The target is the polymerase nucleotidyl transferase domain-containing protein from the Bacteroidota/Chlorobiota group.

Target sequence, possibly a single domain: MTKTDVIDRIRAHEADLRQLGLRSLMLFGSMARGTATPASDVDFLYEFEENEATLEHFLELKALLETLLGCSVDLVSNRYASPHFRRSIRGQLERVL

Starting nanobody, numbered sequentially: QVQLQESGGGLVQAGGSLRLSCAASGSVSSGYIFGWYRQAPGKQRELVAVIFLTATNYADSVKGRFTISRDNAKNTVYLQMDSLRPEDTAVYYCNAYSLLNSGRKYWGQGTQVTVSS

Predicted complex (target, then binder):
Amino acid sequence: MTKTDVIDRIRAHEADLRQLGLRSLMLFGSMARGTATPASDVDFLYEFEENEATLEHFLELKALLETLLGCSVDLVSNRYASPHFRRSIRGQLERVL
Amino acid sequence: QVQLQESGGGLVQAGGSLRLSCAASGSVSSGYIFGWYRQAPGKQRELVAVIFLTATNYADSVKGRFTISRDNAKNTVYLQMDSLRPEDTAVYYCNAYSLLNSGRKYWGQGTQVTVSS
Repeated sequence: MTKTDVIDRIRAHEADLRQLGLRSLMLFGSMARGTATPASDVDFLYEFEENEATLEHFLELKALLETLLGCSVDLVSNRYASPHFRRSIRGQLERVL
Repeated sequence: QVQLQESGGGLVQAGGSLRLSCAASGSVSSGYIFGWYRQAPGKQRELVAVIFLTATNYADSVKGRFTISRDNAKNTVYLQMDSLRPEDTAVYYCNAYSLLNSGRKYWGQGTQVTVSS
């Protein structure tokens, strides 16, 4: 599955994602850099709308993405990501939503 | 608790079609992930299709031939199987996974699908 395939599949289900309260979703990591292997997780930086960051919405977001992509995903909160983490992924962010 | 009851299996000629049903009883909400698995004799159980909300995914071996769908009003998940091949012969199992109930998985009893050449 290519980066373009990932983005297109997720965008096709934008309405479901927005209904979970998702504000934004960015791709990073090996998939965004073009170095992913079949064993790679797909990495996302996410942010929910205000007051939508519930455990239920997080679990549903993870399940929806894993269902769409057929592989494991890693989710990192944009709101709570450290400055060090942000520097480590600078230049590899790809906007999905 | 969720209980799953599969039906719709049987004998069919290659190129034919079958529709499997998985009736779920109990309090089943949109927060459940449903899947179909199959197990041929001497082989490991394999994922065939999965559905969560409107999102679906399929094993490569069945893409374009099988369709998973869900009718929330009936608490039933379907597997429409078209263009059946002898290699699709297996026991098919329905599975449900609750996101909010400690990730507990529920399984049906299975239904036999036999595709003759």

All structures and effects here were computed, and none was confirmed by experiment.

Bottom line on T to V at binder position 54: much poorer predicted binding. In CDR2, T54 had rested against target D16 and hydrogen bonded to it, whereas the variant could not be placed reliably. Valine is about the same size but lacks the hydroxyl, so the aspartate probably needed a polar partner.

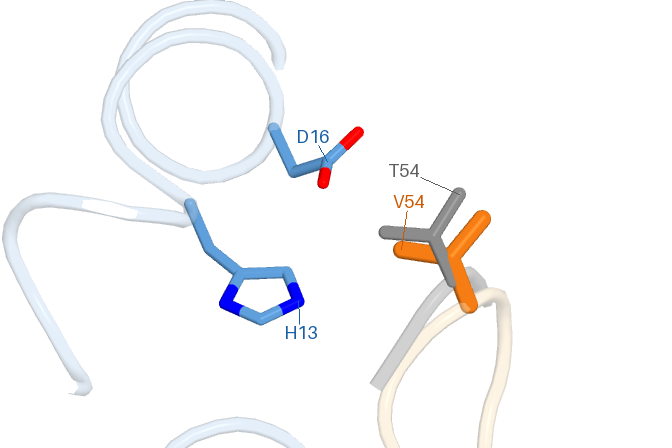
T to V at position 54, with the old side chain gray, the new one orange, and target H13 and D16 blue. Only one of the repeated predictions is pictured each time, with dashes for its possible hydrogen bonds; the text goes by what most predictions agree on, which may be fewer bonds.

Change: F to L at position 52. Predicted effect on the binder's hold: far looser. This CDR2 ring had lain across target E60, A63, L64 and T67, and without it no dependable binding mode emerged. Leucine is also hydrophobic, but was likely too small to cover that stretch of helix.

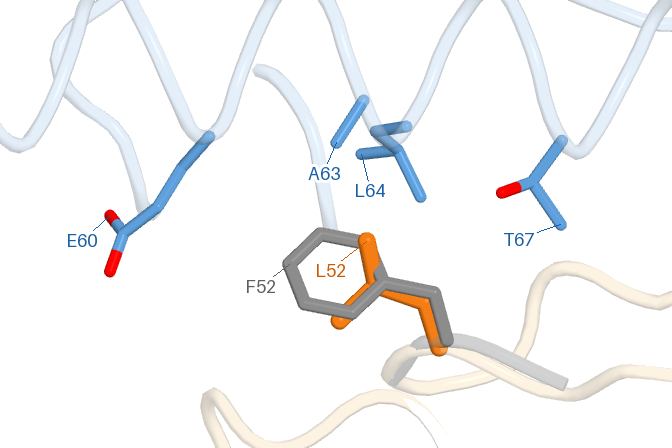
F to L at position 52, with target E60, A63, L64 and T67.

The next step modeled T to H at position 54, and it appeared to enhance binding. Histidine kept the packing and hydrogen bond with target D16 and added backbone hydrogen bonds to target H13 and D16. Its ring can donate a hydrogen bond, which plausibly suited the aspartate. This design became the reference, the one to build on and beat.

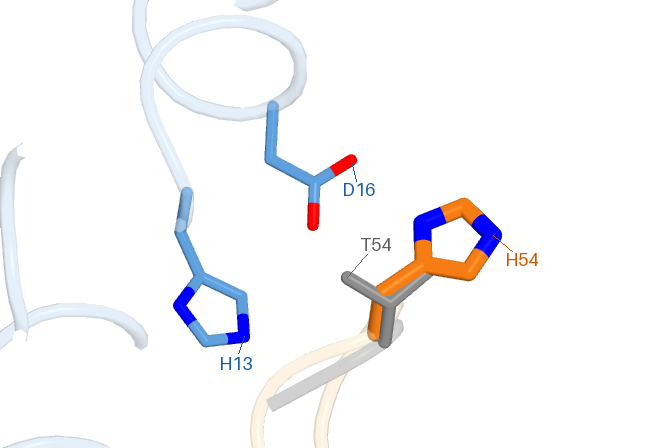
T to H at position 54, beside target H13 and D16.

Bottom line on V to I at position 50 with N to S at position 57: much weaker predicted binding. In CDR2, V50 had only grazed target T67, while N57 had hydrogen bonded to the backbone of target T67 and L68. The variant's placement was uncertain. Serine may have been too short, or isoleucine too bulky.

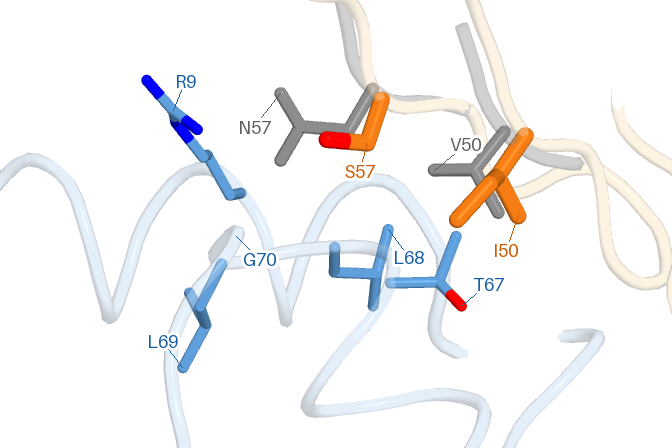
V to I at position 50 and N to S at position 57, near target T67 and L68.

Change: A to G at position 55 and L to V at position 99. Expected hold: far looser, with no convincing complex. A55 had nestled against target T67 and L68, and L99 in CDR3 against target L59 and A63. Both substitutions removed nonpolar surface, and glycine may also have loosened CDR2, but this step could not separate them.

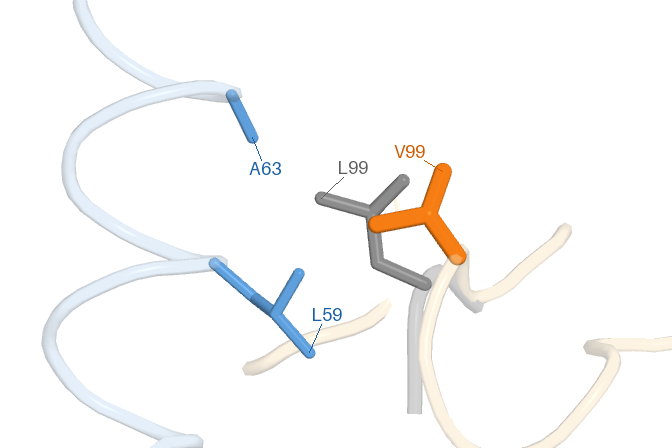
L to V at position 99, overlaid on the earlier pose, with target L59 and A63.

Modeled next was G to S at position 31, which appeared to leave binding about the same. In CDR1, serine turned a faint contact with target E60 into a hydrogen bond, while binder L99 lost its packing against target L59. The two effects may have canceled, and the reference kept glycine.

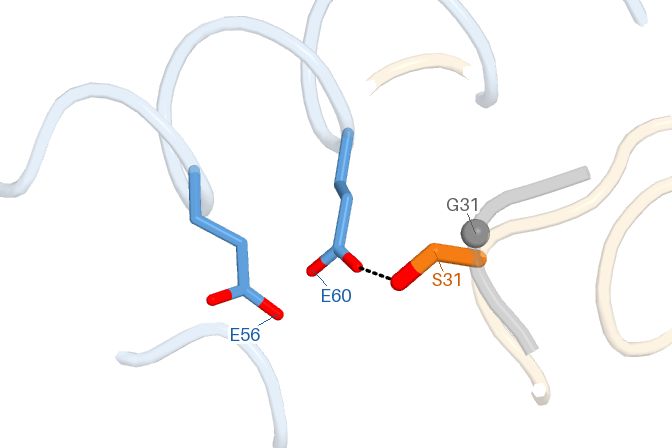
G to S at position 31, with target E56 and E60.

Bottom line on T to E at position 56 with N to Y at position 57: much poorer computed binding. T56 had made a backbone hydrogen bond to target R9, and N57 had bonded to the target's main chain. Glutamate might have paired with the arginine, yet no reliable arrangement formed. Possibly tyrosine did not fit where the small amide had.

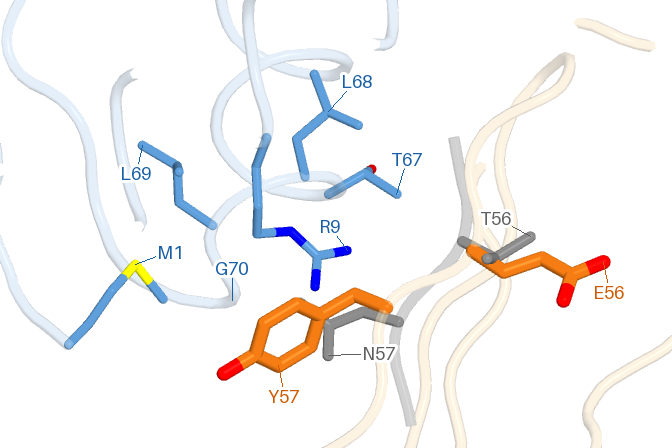
T to E at position 56 and N to Y at position 57, near target R9, T67 and L68.

Change: T to V at position 56. Predicted hold: looser. The backbone hydrogen bond to target R9 disappeared, and valine merely brushed target T67. Binder K63 also came close to target R9, so charge repulsion may have added to the cost.

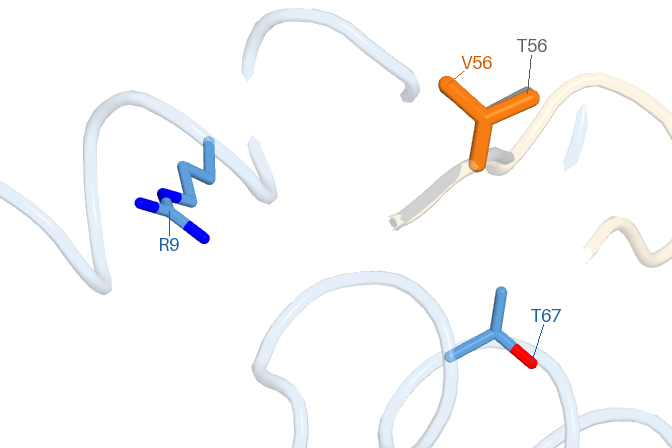
T to V at position 56, with target R9 and T67.

This step modeled G to Y at position 31 with F to K at position 52, and the pair appeared to impair binding severely. G31 had scarcely reached target E60, while F52 had covered the helix. The variant had no trustworthy position. A charged lysine seemed a poor stand-in for the ring, though tyrosine's bulk could also have mattered.

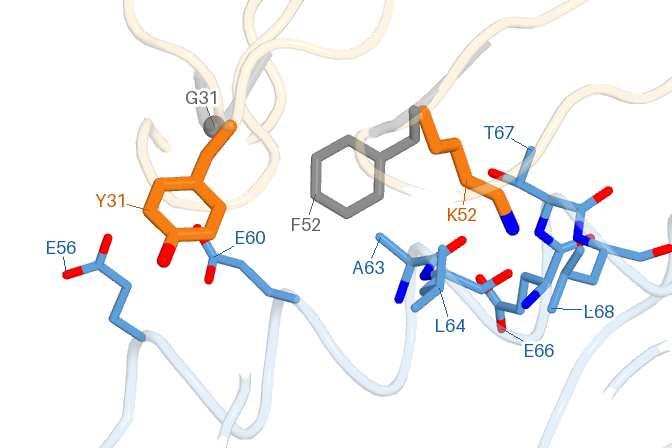
G to Y at position 31 and F to K at position 52, overlaid on the earlier pose, with target E60, A63, L64 and T67.

Bottom line on T to L at position 56 with N to Y at position 57: far weaker predicted binding. The original pair had hydrogen bonded to target R9, T67 and L68, and the new pair gave no clear docking. Both variants with Y57 had now fared badly, casting suspicion on it, although position 56 changed each time too.

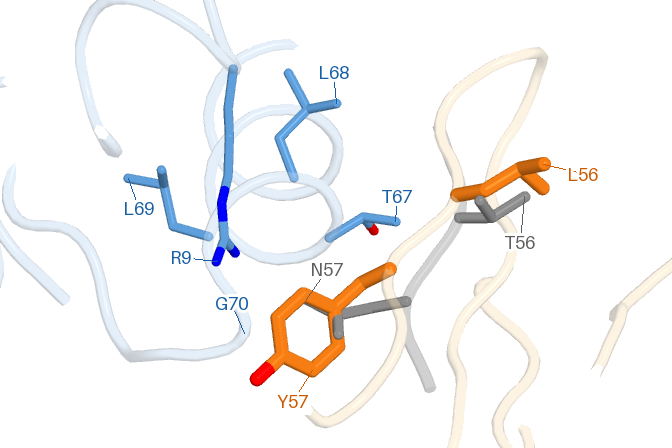
T to L at position 56 and N to Y at position 57, near target R9, T67 and L68.

Change: L to H at position 100. Modeled hold: much looser. This CDR3 residue packed against target E56 both before and after, but the binder shifted on the target. The contacts alone did not explain the loss. Perhaps leucine's nonpolar shape helped seat the loop.

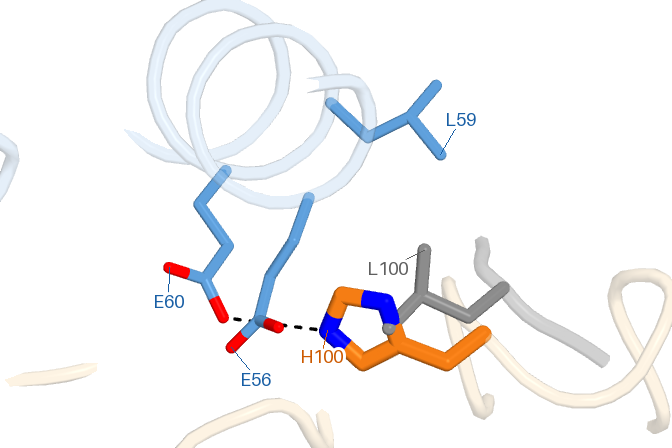
L to H at position 100, with target E56, L59 and E60.

Modeled here were T to V at position 56 and L to V at position 99, and together they appeared to enhance binding. V56 again gave up the bond to target R9, and binder K63 again approached that arginine. V99 kept contact with target L59 but not A63. Since V56 alone had hurt, the gain pointed to V99, perhaps because a shorter side chain fitted the helix better. That also made G55 the likelier culprit earlier. Both substitutions entered the reference.

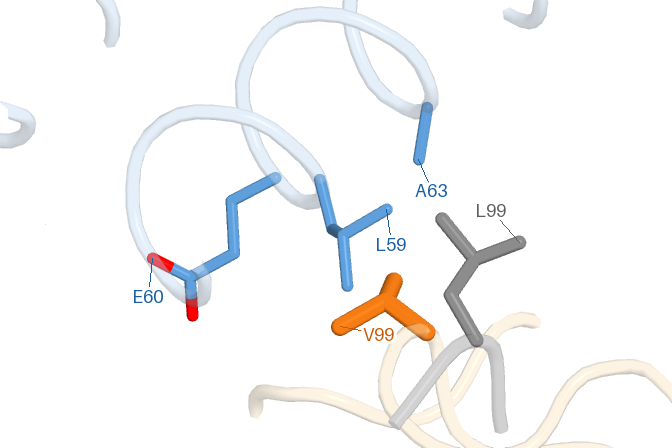
L to V at position 99, with target L59, E60 and A63.

Bottom line on L to V at position 53 with V to L at position 99: much poorer predicted binding. L53 in CDR2 had leaned on target L64, whereas valine only skimmed target D16. Position 99 still met target L59, now joined by binder L100. Losing the leucine pairing and undoing V99 could both have contributed.

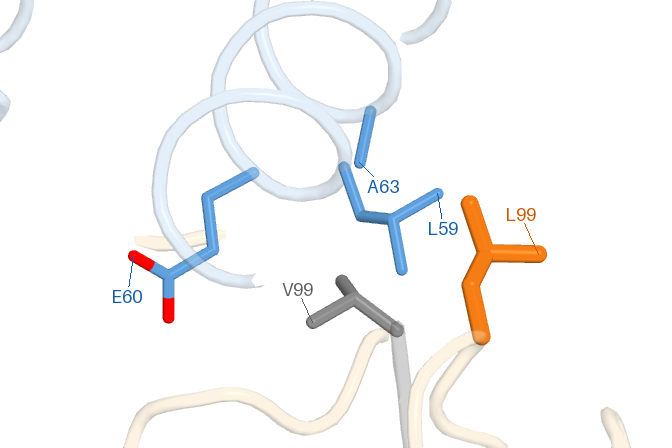
V to L at position 99, with target L59, E60 and A63.

Change: I to G at position 33 and F to L at position 52. Expected hold: far looser, with no well-defined complex. I33 in CDR1 had sat against target A63, which binder F52 also covered. L52 had already been very damaging alone, so the cost of glycine remained unknown.

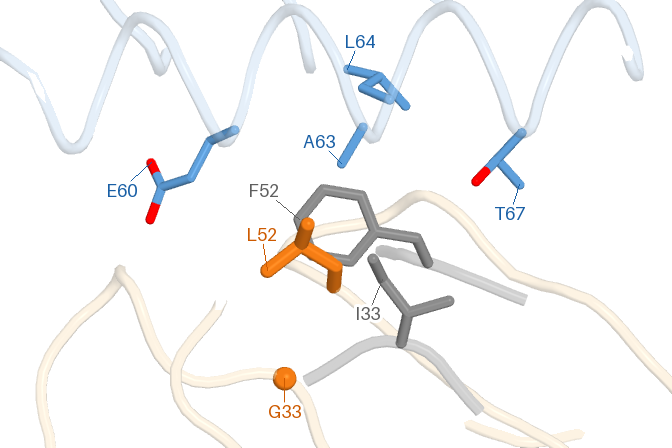
I to G at position 33 and F to L at position 52, with target E60, A63, L64 and T67.

G to S at position 31 was modeled again, now alongside V56 and V99, and it appeared to enhance binding. Like glycine, serine hardly touched target E60. Elsewhere, binder V99 gained packing against target E60 and A63, binder I33 lost its contact with A63, and binder K63 no longer sat near target R9. The benefit thus seemed indirect and dependent on the background. S31 joined the reference.

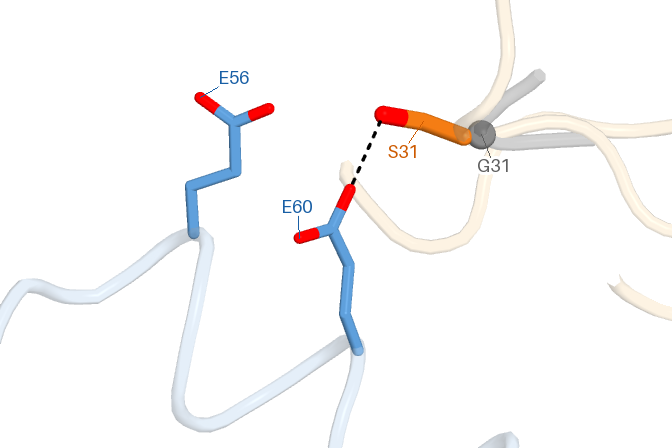
G to S at position 31, beside target E56 and E60.

Bottom line on N to I at position 57: much poorer computed binding. N57 had hydrogen bonded to the backbone of target T67, and the variant could not be docked with confidence. Isoleucine's side chain cannot make that bond, which suggested that losing the amide had also hurt the earlier pairs.

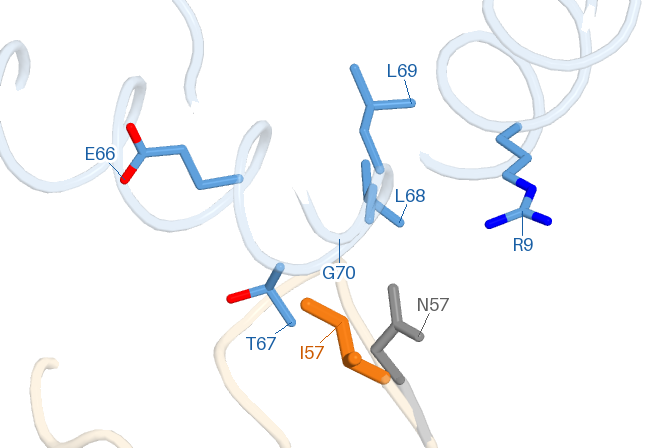
N to I at position 57, overlaid on the earlier pose, with target T67, L68, L69 and G70.

Change: A to R at position 55. Predicted hold: far looser. Alanine's methyl had tucked against target T67 and L68, while arginine yielded no credible placement. A long, charged side chain probably had no room there.

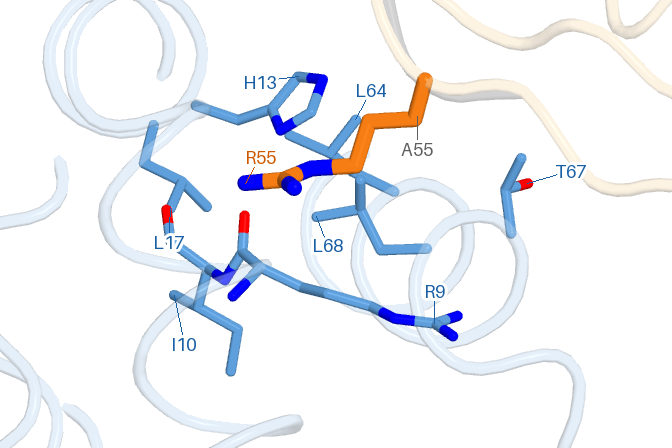
A to R at position 55, overlaid on the earlier pose, with target R9, H13, T67 and L68.

The best design carried S31, H54, V56 and V99, and was predicted to bind far better than the start.

Final sequence: QVQLQESGGGLVQAGGSLRLSCAASGSVSSSYIFGWYRQAPGKQRELVAVIFLHAVNYADSVKGRFTISRDNAKNTVYLQMDSLRPEDTAVYYCNAYSVLNSGRKYWGQGTQVTVSS

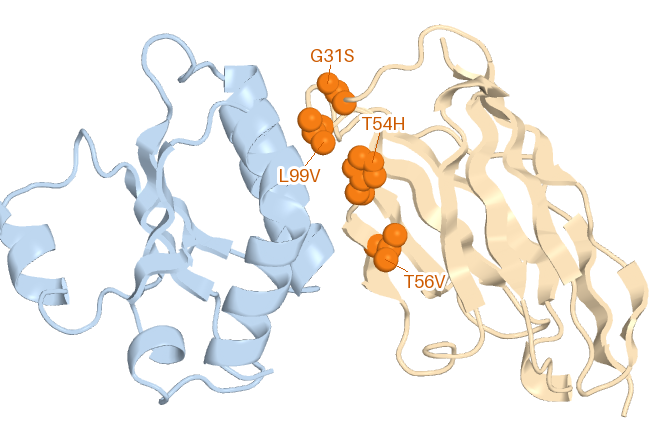
The final complex, with the target pale blue, the binder pale orange and the substituted side chains as orange spheres.

Overall, the predictions favored a binder that gripped the target's helices mainly through CDR2. They called for aromatic F52 across target E60, A63, L64 and T67, probably helped by L53 against target L64, and small A55 against target T67 and L68. Two polar anchors completed that grip: a hydrogen bond donor at position 54 facing target D16, with histidine the best tried, and the N57 amide on the backbone of target T67.

In CDR3, they favored compact V99 against target L59, E60 and A63, and leucine over histidine at position 100 beside target E56. S31 helped only in the later background, and V56 came along without any demonstrated benefit of its own. The predictions argued against making either polar anchor hydrophobic, shrinking F52 or putting a bulky, charged residue at position 55.